# Fitting an antibody to an archaeal thioesterase

A methionine in a loop of an acyl-CoA thioesterase from Halobacteria lies at the center of this binding site, with a tyrosine on a nearby helix and an acidic loop alongside. Our binder is an antibody Fv. All structures and binding changes here come from computer prediction, with nothing measured at the bench.

Target: MSDYSFTHDVEVRYHDLDPMGHVNNAVYASYFEQARIAYFEEVLDVPVDEIESVLANLEIDFRRPVEMDHDVTVALRVPELGETSIPMEYEVRADGAVAATGETVQVAVDGETKSSRPIPDSWREQIRTFEGL

Starting design: VH: QVQLQESGPGLVAPSQSLSITCTVSGFSRKFYIDNWVRQPPGKGLEWLGMIWSDGSIYYNSALKSRLSISKDNSKSQVFLKMNSLHTDDTARYYCARMASAQKHYWGQGTTLTVSS VL: DIVLTQSPASLSASVGETVTITCRASGNADDYLAWYQQKQGKSPQLLVYYASDLADGVPSRFSGSGSGTQYSLKINSLQPEDFGSYYCQHLDYYSWTFGGGTKLEIK

A model of the two together, with the target as the first chain:
């Protein structure tokens, strides 16, 4: 298995499925987002409405189909920190097996100007502590 | 092993109603879509309708006014009702369950003959 | 509702030949297309799903291809057990649609 310290359980809903009963490829991005929101809340103590960042990049690699009957979890880690950017890595697991992997880059922004800004010192400290950076 | 078995009346007179039961055994998944499909002698497959595991029901629009699909989860049964039978309704009737893109299960079918 | 036009309606071939069956959709099927084999007196059995993915246990001499409105099933090096009828199928959230079928017979 992987060396991820953070996992988040995801409920597969009927609306997530394609006509053949597999999770739509586009839905995996929302599973990443669920895990990311949970990471901010649980690791950084930042409520969802106070997360001032934008998604700058998204990559997904599909390995196995995900079905409604699977127990689905998303593992998330932050492997490094930039000055303004927070790269994140993901594993979507179905019954413990890796079904998809992914990467995102979040960029910290000023809530008023929407310009990029340095990662807040509190976020940086909490991420470094949790991820062992 | 998943098994689907259709049971029905075999022979029915025109203008009467049909009831067919599909009994499912060996199935333990929560997501599935059950479908009814018929095949007249020597002809192709015709989809009649479906019921999703959440209870949503959809019908072939050409036959909708005569069809009713329902299920009884406690008995693992799915039902097809068809009213106002014609001789053209003579066919082998199948139930089929789709659990995923690659997991499709079909019954052996039951023959309905509509004849006076 | 998408209409599937399957061709040819019947086909004669010898063991060892390669055959192709086509299925044209009246609108974009979004690769939600399957192929079934039905031997005489038997229930249909899934061969291909998502237009090109082989179902478990299906020999590699079968292959599906296509996208949009044009789809094909190819059978390389026909075996005696391959003779029978073949159907394409479109799967939508609210309906299934079958092609008219192709009967593959021994020449």
């Amino acid at each position: 298995m992987s060396d991820y310290s953070f996992t988040h359980d995801v409920e597969v809903r009927y609306h997530d499925l394609d006509p053949m009963g597999h999770v739509n490829n586009a839905v995996y991005a929302s599973y990443f987002e669920q895990a990311r929101i949970a990471y901010f809340e649980e690791v950084l103590d930042v409520p969802v409405d106070e997360i001032e960042s934008v998604l700058a990049n998204l990559e997904i690699d599909f390995r196995r189909p995900v079905e409604m009957d699977h127990d689905v979890t998303v593992a998330l880690r932050v492997p490094e920190l930039g000055e303004t950017s927070i790269p994140m890595e993901y594993e979507v697991r179905a019954d413990g097996a890796v079904a998809a992997t992914g990467e995102t880059v979040q960029v910290a922004v000023d809530g008023e100007t929407k310009s990029s800004r340095p990662i807040p010192d509190s976020w940086r400290e909490q991420i470094r502590t949790f991820e062992g950076l | 092993q998943v098994q689907l078995q259709e049971s029905g009346p075999g022979l029915v007179a025109p203008s009467q109603s049909l009831s067919i039961t599909c009994t499912v055994s060996g199935f333990s998944r929560k997501f599935y879509i059950d479908n009814w499909v018929r095949q007249p002698p020597g002809k192709g497959l015709e989809w009649l309708g479906m019921i999703w595991s959440d209870g949503s029901i959809y019908y072939n629009s050409a036959l909708k006014s005569r069809l009713s699909i329902s299920k009884d989860n406690s008995k693992s049964q799915v039902f097809l009702k068809m009213n106002s039978l014609h001789t053209d309704d003579t066919a082998r009737y199948y139930c089929a369950r789709m659990a995923s893109a690659q997991k499709h299960y079909w019954g052996q079918g039951t023959t309905l003959t509509v004849s006076s | 509702d998408i209409v599937l036009t399957q061709s040819p309606a019947s086909l004669s071939a010898s063991v060892g030949e390669t055959v192709t069956i086509t299925c044209r959709a009246s609108g974009n099927a979004d690769d939600y297309l399957a192929w079934y084999q039905q031997k005489q007196g038997k229930s249909p059995q899934l061969l291909v799903y998502y237009a090109s993915d082989l179902a478990d246990g299906v020999p590699s001499r079968f292959s599906g291809s296509g996208s949009g409105t044009q789809y094909s099933l190819k059978i390389n090096s026909l075996q005696p057990e391959d003779f029978g009828s073949y159907y394409c199928q479109h799967l939508d959230y609210y309906s299934w649609t079958f092609g008219g079928g192709t009967k593959l017979e021994i020449k």

H: and L: mark the antibody's heavy and light chains, each numbered sequentially. Unprefixed residues are the target's. Each candidate is built on, and compared with, the working design, the best so far.

## 1. L:Tyr93

Problem: L:Tyr93 hydrogen-bonds to the Leu17 backbone and rests against Asp18 and Pro19. Does mutating L:tyrosine 93 to asparagine weaken or strengthen the association?

Solution: It weakens the predicted association. Asparagine keeps the hydrogen bond and Pro19 contact but loses Asp18, suggesting that bulk matters here.

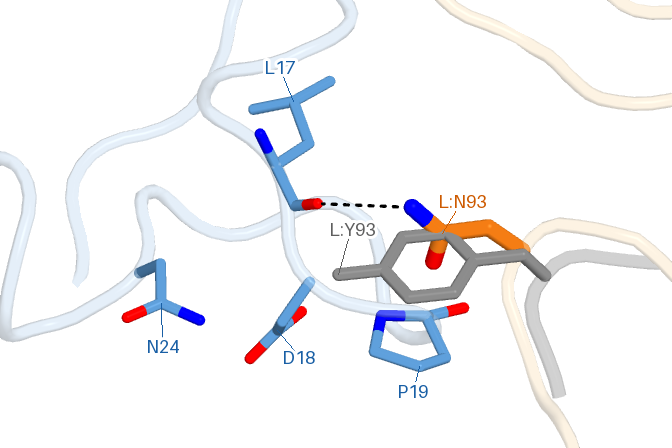
L:Tyr93 to asparagine near Leu17, Asp18, Pro19 and Asn24, with old side chain gray, new orange and target blue. Each close-up shows one of several predicted models, with close polar atoms joined by dashes; the discussion ignores those that don't recur across predictions.

## 2. L:Leu33 and L:Tyr50

Problem: L:Leu33 grazes Met20. L:Tyr50 lies against Asp18, Met20 and His22, hydrogen-bonding to Asp18 and His22. Is L:leucine 33 to serine, with L:tyrosine 50 to phenylalanine, an improvement?

Solution: No, it's a large predicted step backward, with no reliable pose to inspect. Phenylalanine lacks the hydrogen-bonding hydroxyl, and serine may undermine its loop; either could be responsible.

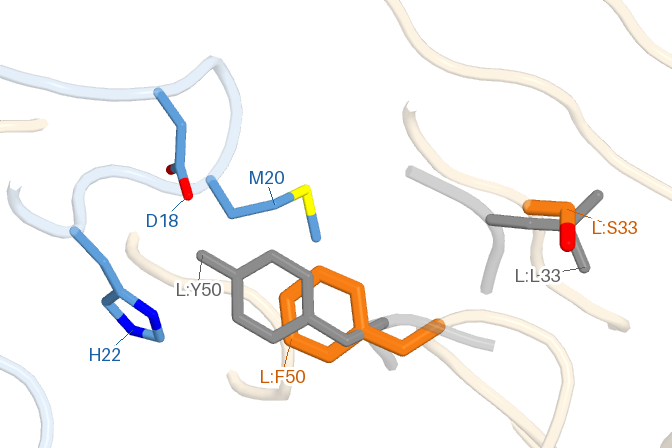
L:Leu33 to serine and L:Tyr50 to phenylalanine, with Asp18, Met20 and His22.

## 3. L:Tyr49 and L:Tyr50

Problem: Next to L:Tyr50, the framework residue L:Tyr49 brushes Met20. Do L:tyrosine 49 to phenylalanine and L:tyrosine 50 to arginine weaken the interaction?

Solution: Yes, the modelled interaction weakens. Arginine reaches Met20 and His22 but misses Asp18, phenylalanine makes no lasting contact, and H:Ala101 loses His22. Together these losses may explain the drop.

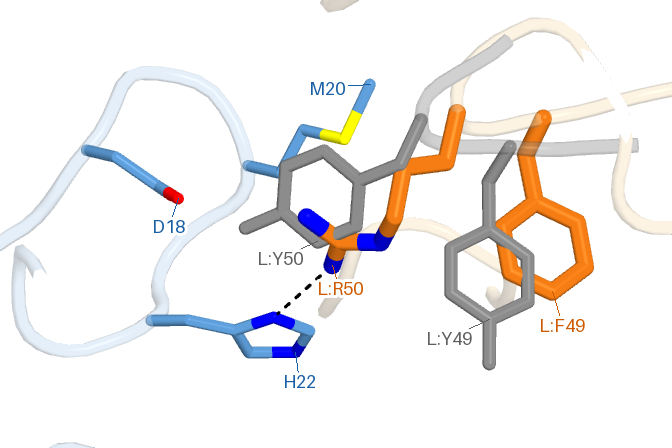
L:Tyr49 to phenylalanine and L:Tyr50 to arginine, with Asp18, Met20 and His22.

## 4. L:Tyr93

Problem: L:Tyr93 still spans Leu17, Asp18 and Pro19. Does L:tyrosine 93 to isoleucine weaken or strengthen the association?

Solution: Neither, by prediction, so tyrosine stays. Isoleucine touches only Pro19. Since asparagine kept the hydrogen bond and fared worse, nonpolar surface against the proline probably matters more than that bond.

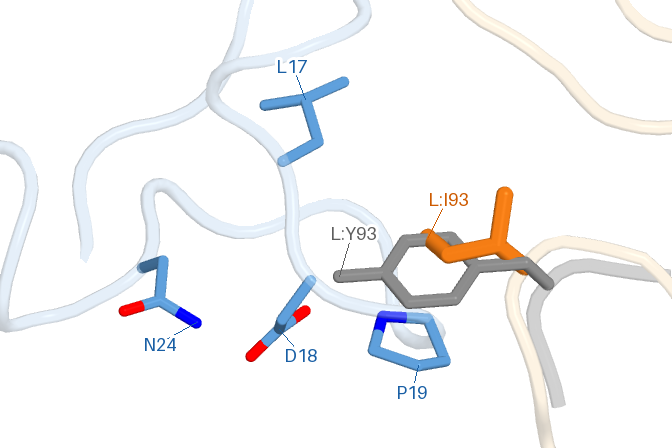
L:Tyr93 to isoleucine, with Leu17, Asp18, Pro19 and Asn24.

## 5. L:Trp96

Problem: L:Trp96 has no consistent target contact. Is L:tryptophan 96 to arginine an improvement?

Solution: Yes, a predicted improvement, and it joins the working design. Arginine hydrogen-bonds to the Pro19 backbone, its long side chain presumably reaching a carbonyl that tryptophan cannot. That apparently outweighs losing the H:Ser100 packing on Glu67 and the H:Ala101 hydrogen bond to His22.

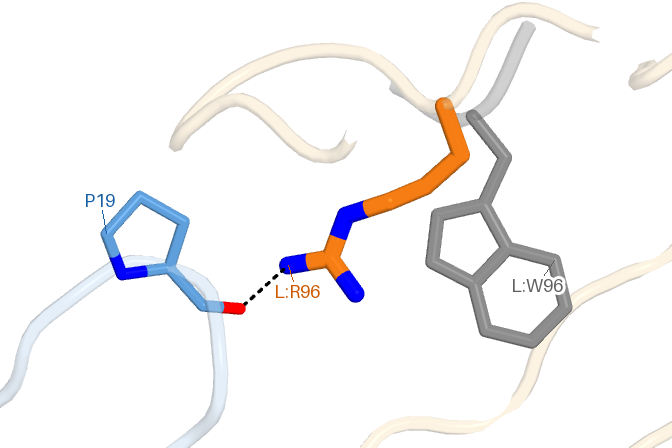
L:Trp96 to arginine, with Pro19.

## 6. L:Tyr93 and L:Tyr94

Problem: L:Tyr93 covers Leu17 to Pro19, while L:Tyr94 has no regular partner. Do L:tyrosine 93 to isoleucine and L:tyrosine 94 to aspartate weaken the interaction?

Solution: No, the predicted interaction tightens, and both carry forward. Isoleucine now packs against Asp18 and Pro19; aspartate stays off the target. Isoleucine alone was neutral before L:Arg96 arrived, so the gain could come from aspartate or the combination.

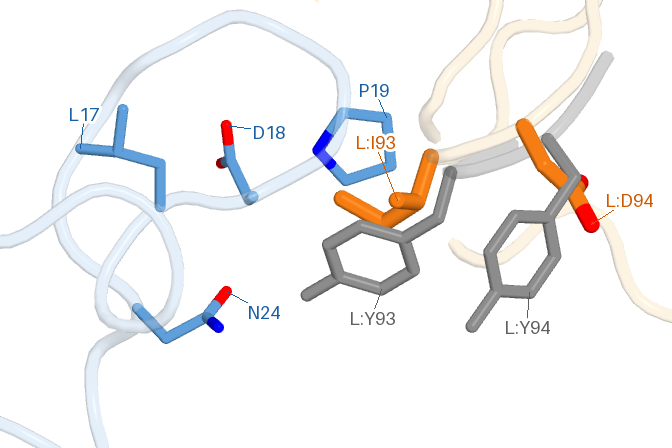
L:Tyr93 to isoleucine and L:Tyr94 to aspartate, with Leu17, Asp18, Pro19 and Asn24.

## 7. H:Lys30 and H:Ser53

Problem: H:Lys30 makes a backbone hydrogen bond with Asp69, and H:Ser53 hydrogen-bonds to Tyr14. Do H:lysine 30 to asparagine and H:serine 53 to glutamine weaken or strengthen the association?

Solution: They sharply weaken it in the model. Both bonds survive, so contacts don't explain this. Lost positive charge near Asp69 or crowding beside Tyr14 might.

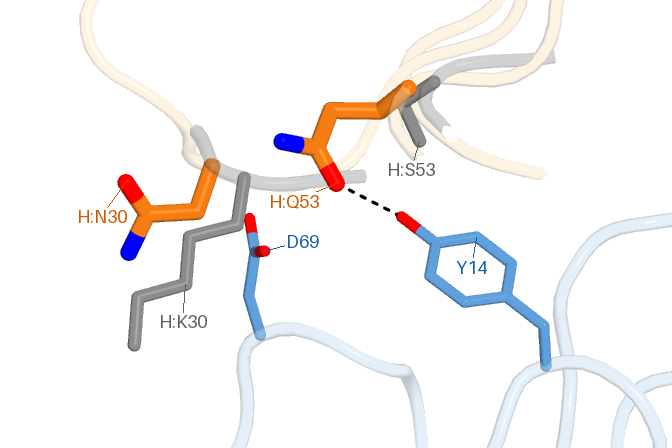
H:Lys30 to asparagine and H:Ser53 to glutamine, with Tyr14 and Asp69.

## 8. H:Ser100

Problem: H:Ser100 now only skims Met20 and Glu67. Is H:serine 100 to alanine an improvement?

Solution: No, it's predicted to be on par, and serine stays. Alanine makes the same faint contacts, so the hydroxyl seems dispensable.

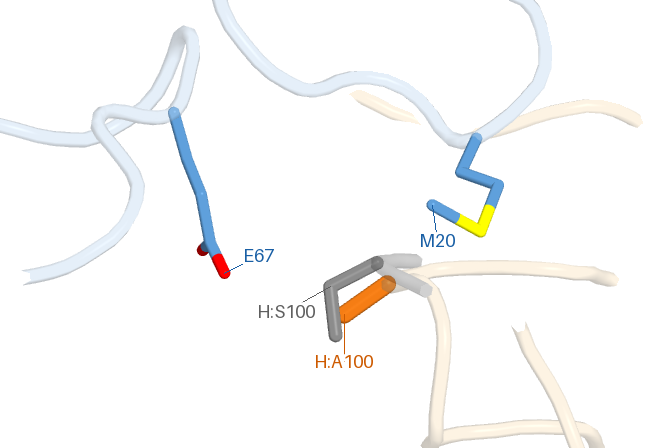
H:Ser100 to alanine, with Met20 and Glu67.

## 9. H:Ser53 and H:Ser100

Problem: H:Ser53 hydrogen-bonds to Tyr14, and H:Ser100 sits lightly by Met20 and Glu67. Do H:serine 53 to glycine and H:serine 100 to alanine weaken the interaction?

Solution: No, the computed interaction tightens, and both are kept. Alanine alone was neutral, which points to glycine. It gives up serine's bond, but H:Lys30 and H:Tyr32 gain backbone hydrogen bonds with Tyr14, perhaps because the ring has room to settle.

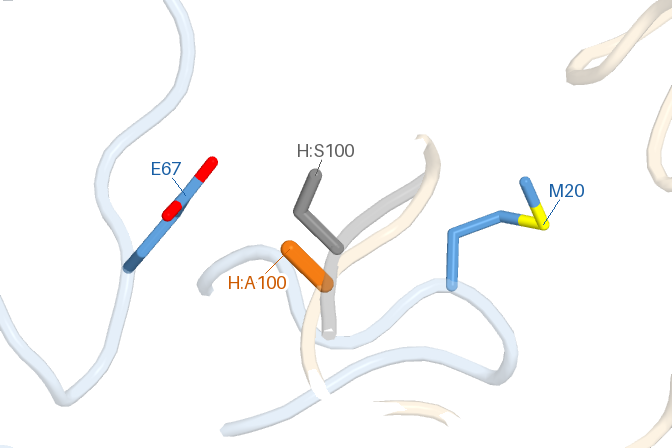
H:Ser100 to alanine, with Met20 and Glu67.

## 10. H:Trp52 and L:Ile93

Problem: H:Trp52 lies against Tyr14, and L:Ile93 against Asp18 and Pro19. Do H:tryptophan 52 to lysine and L:isoleucine 93 to asparagine weaken or strengthen the association?

Solution: They greatly weaken the predicted association. Lysine still meets Tyr14, but asparagine only grazes Leu17 to Pro19. Both trade hydrophobic surface for polar groups, a plausible shared cost.

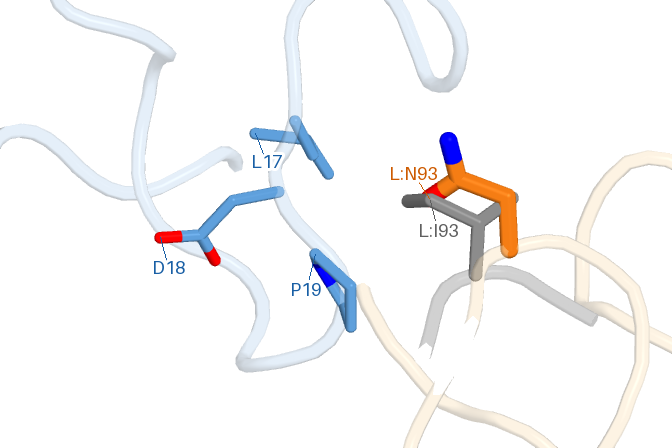
L:Ile93 to asparagine, with Leu17, Asp18 and Pro19.

## 11. H:Ala100 and L:Arg96

Problem: H:Ala100 brushes Met20 and Glu67, and L:Arg96 bonds to the Pro19 backbone. Is H:alanine 100 to asparagine, with L:arginine 96 to phenylalanine, an improvement?

Solution: No, it's a big step backward in the prediction. Asparagine remains peripheral, phenylalanine loses the Pro19 bond, and H:Met98 slips off Met20. Candidate 5 makes losing arginine the likelier cause, though it isn't isolated here.

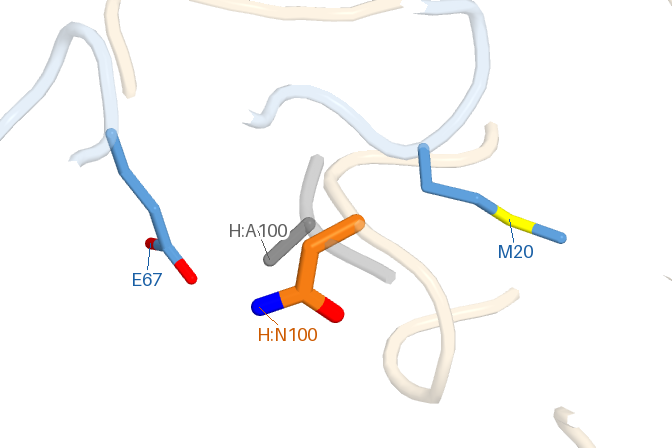
H:Ala100 to asparagine, with Met20 and Glu67.

## 12. L:Tyr50 and L:Asp92

Problem: L:Tyr50 now packs only on Met20, and L:Asp92 grazes Pro19. Do L:tyrosine 50 to glutamate and L:aspartate 92 to glutamate weaken the interaction?

Solution: No, the predicted interaction is essentially unaffected, and neither is kept. Both contacts persist. With its earlier hydrogen bonds already gone, L:Tyr50 may have become easier to replace.

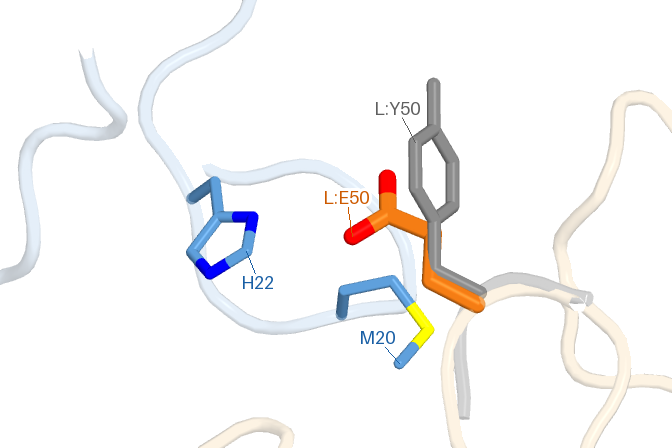
L:Tyr50 to glutamate, with Met20 and His22.

## 13. H:Met98 and H:Ala101

Problem: H:Met98 and H:Ala101 both press against Met20. Do H:methionine 98 to isoleucine and H:alanine 101 to serine weaken or strengthen the association?

Solution: They are predicted to weaken it severely. Serine keeps Met20 and adds a His22 hydrogen bond, but the shorter, branched isoleucine loses touch with the target. The new bond probably cannot repay disturbed packing around Met20.

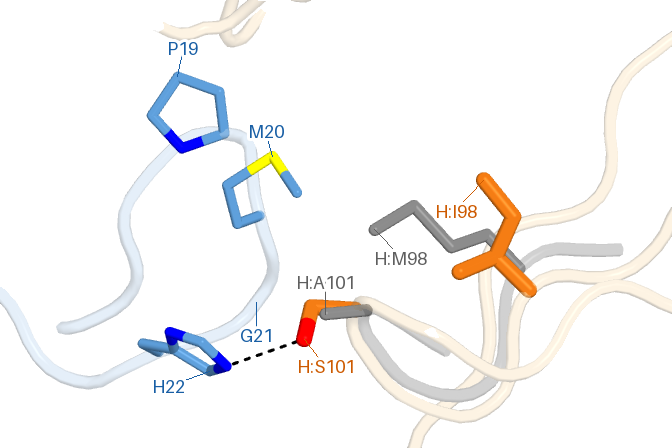
H:Met98 to isoleucine and H:Ala101 to serine, with Pro19, Met20, Gly21 and His22.

## 14. H:Tyr32

Problem: H:Tyr32 makes a backbone hydrogen bond with Tyr14. Is H:tyrosine 32 to glutamate an improvement?

Solution: No, it's on par in the model, so tyrosine stays. The bond persists, presumably because it doesn't need the side chain.

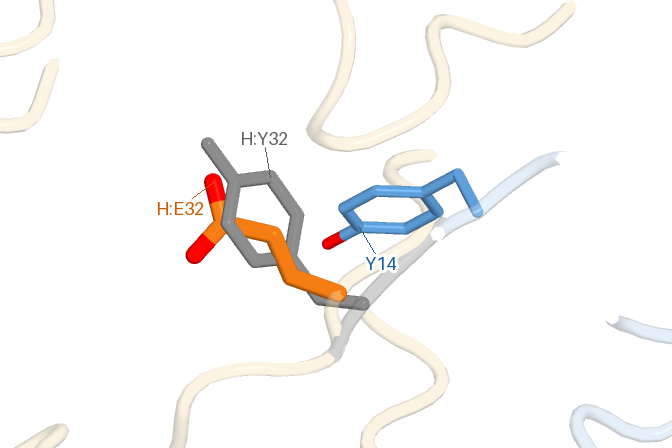
H:Tyr32 to glutamate, with Tyr14.

## What this target wants

Candidate 9 is the best overall, carrying H:Gly53, H:Ala100, L:Ile93, L:Asp94 and L:Arg96. Its interface is confidently modelled, and it is predicted to bind far better than the start.

Final design: VH: QVQLQESGPGLVAPSQSLSITCTVSGFSRKFYIDNWVRQPPGKGLEWLGMIWGDGSIYYNSALKSRLSISKDNSKSQVFLKMNSLHTDDTARYYCARMAAAQKHYWGQGTTLTVSS VL: DIVLTQSPASLSASVGETVTITCRASGNADDYLAWYQQKQGKSPQLLVYYASDLADGVPSRFSGSGSGTQYSLKINSLQPEDFGSYYCQHLDIDSRTFGGGTKLEIK

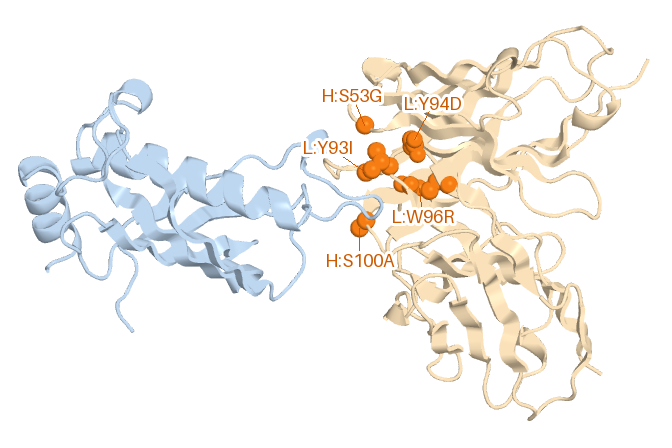
The final complex, target pale blue and binder pale orange, with changed side chains as orange spheres.

The predictions favor a largely nonpolar cradle for Met20, formed by H:Met98, H:Ala101, L:Tyr32, L:Tyr49, L:Tyr50 and L:Leu91. Pro19 suits a hydrophobic side chain at L:93 and a long hydrogen-bond donor at L:96. Tyr14 suits aromatic neighbors, H:Phe31 and H:Trp52, with glycine leaving room at H:53. H:Arg29, never varied, forms salt bridges with Glu67 and Asp69, beside H:Lys30.

They argue against asparagine at L:93, aromatics at L:96, and trading packing for an extra hydrogen bond. Since many setbacks involve paired mutations, individual blame remains uncertain.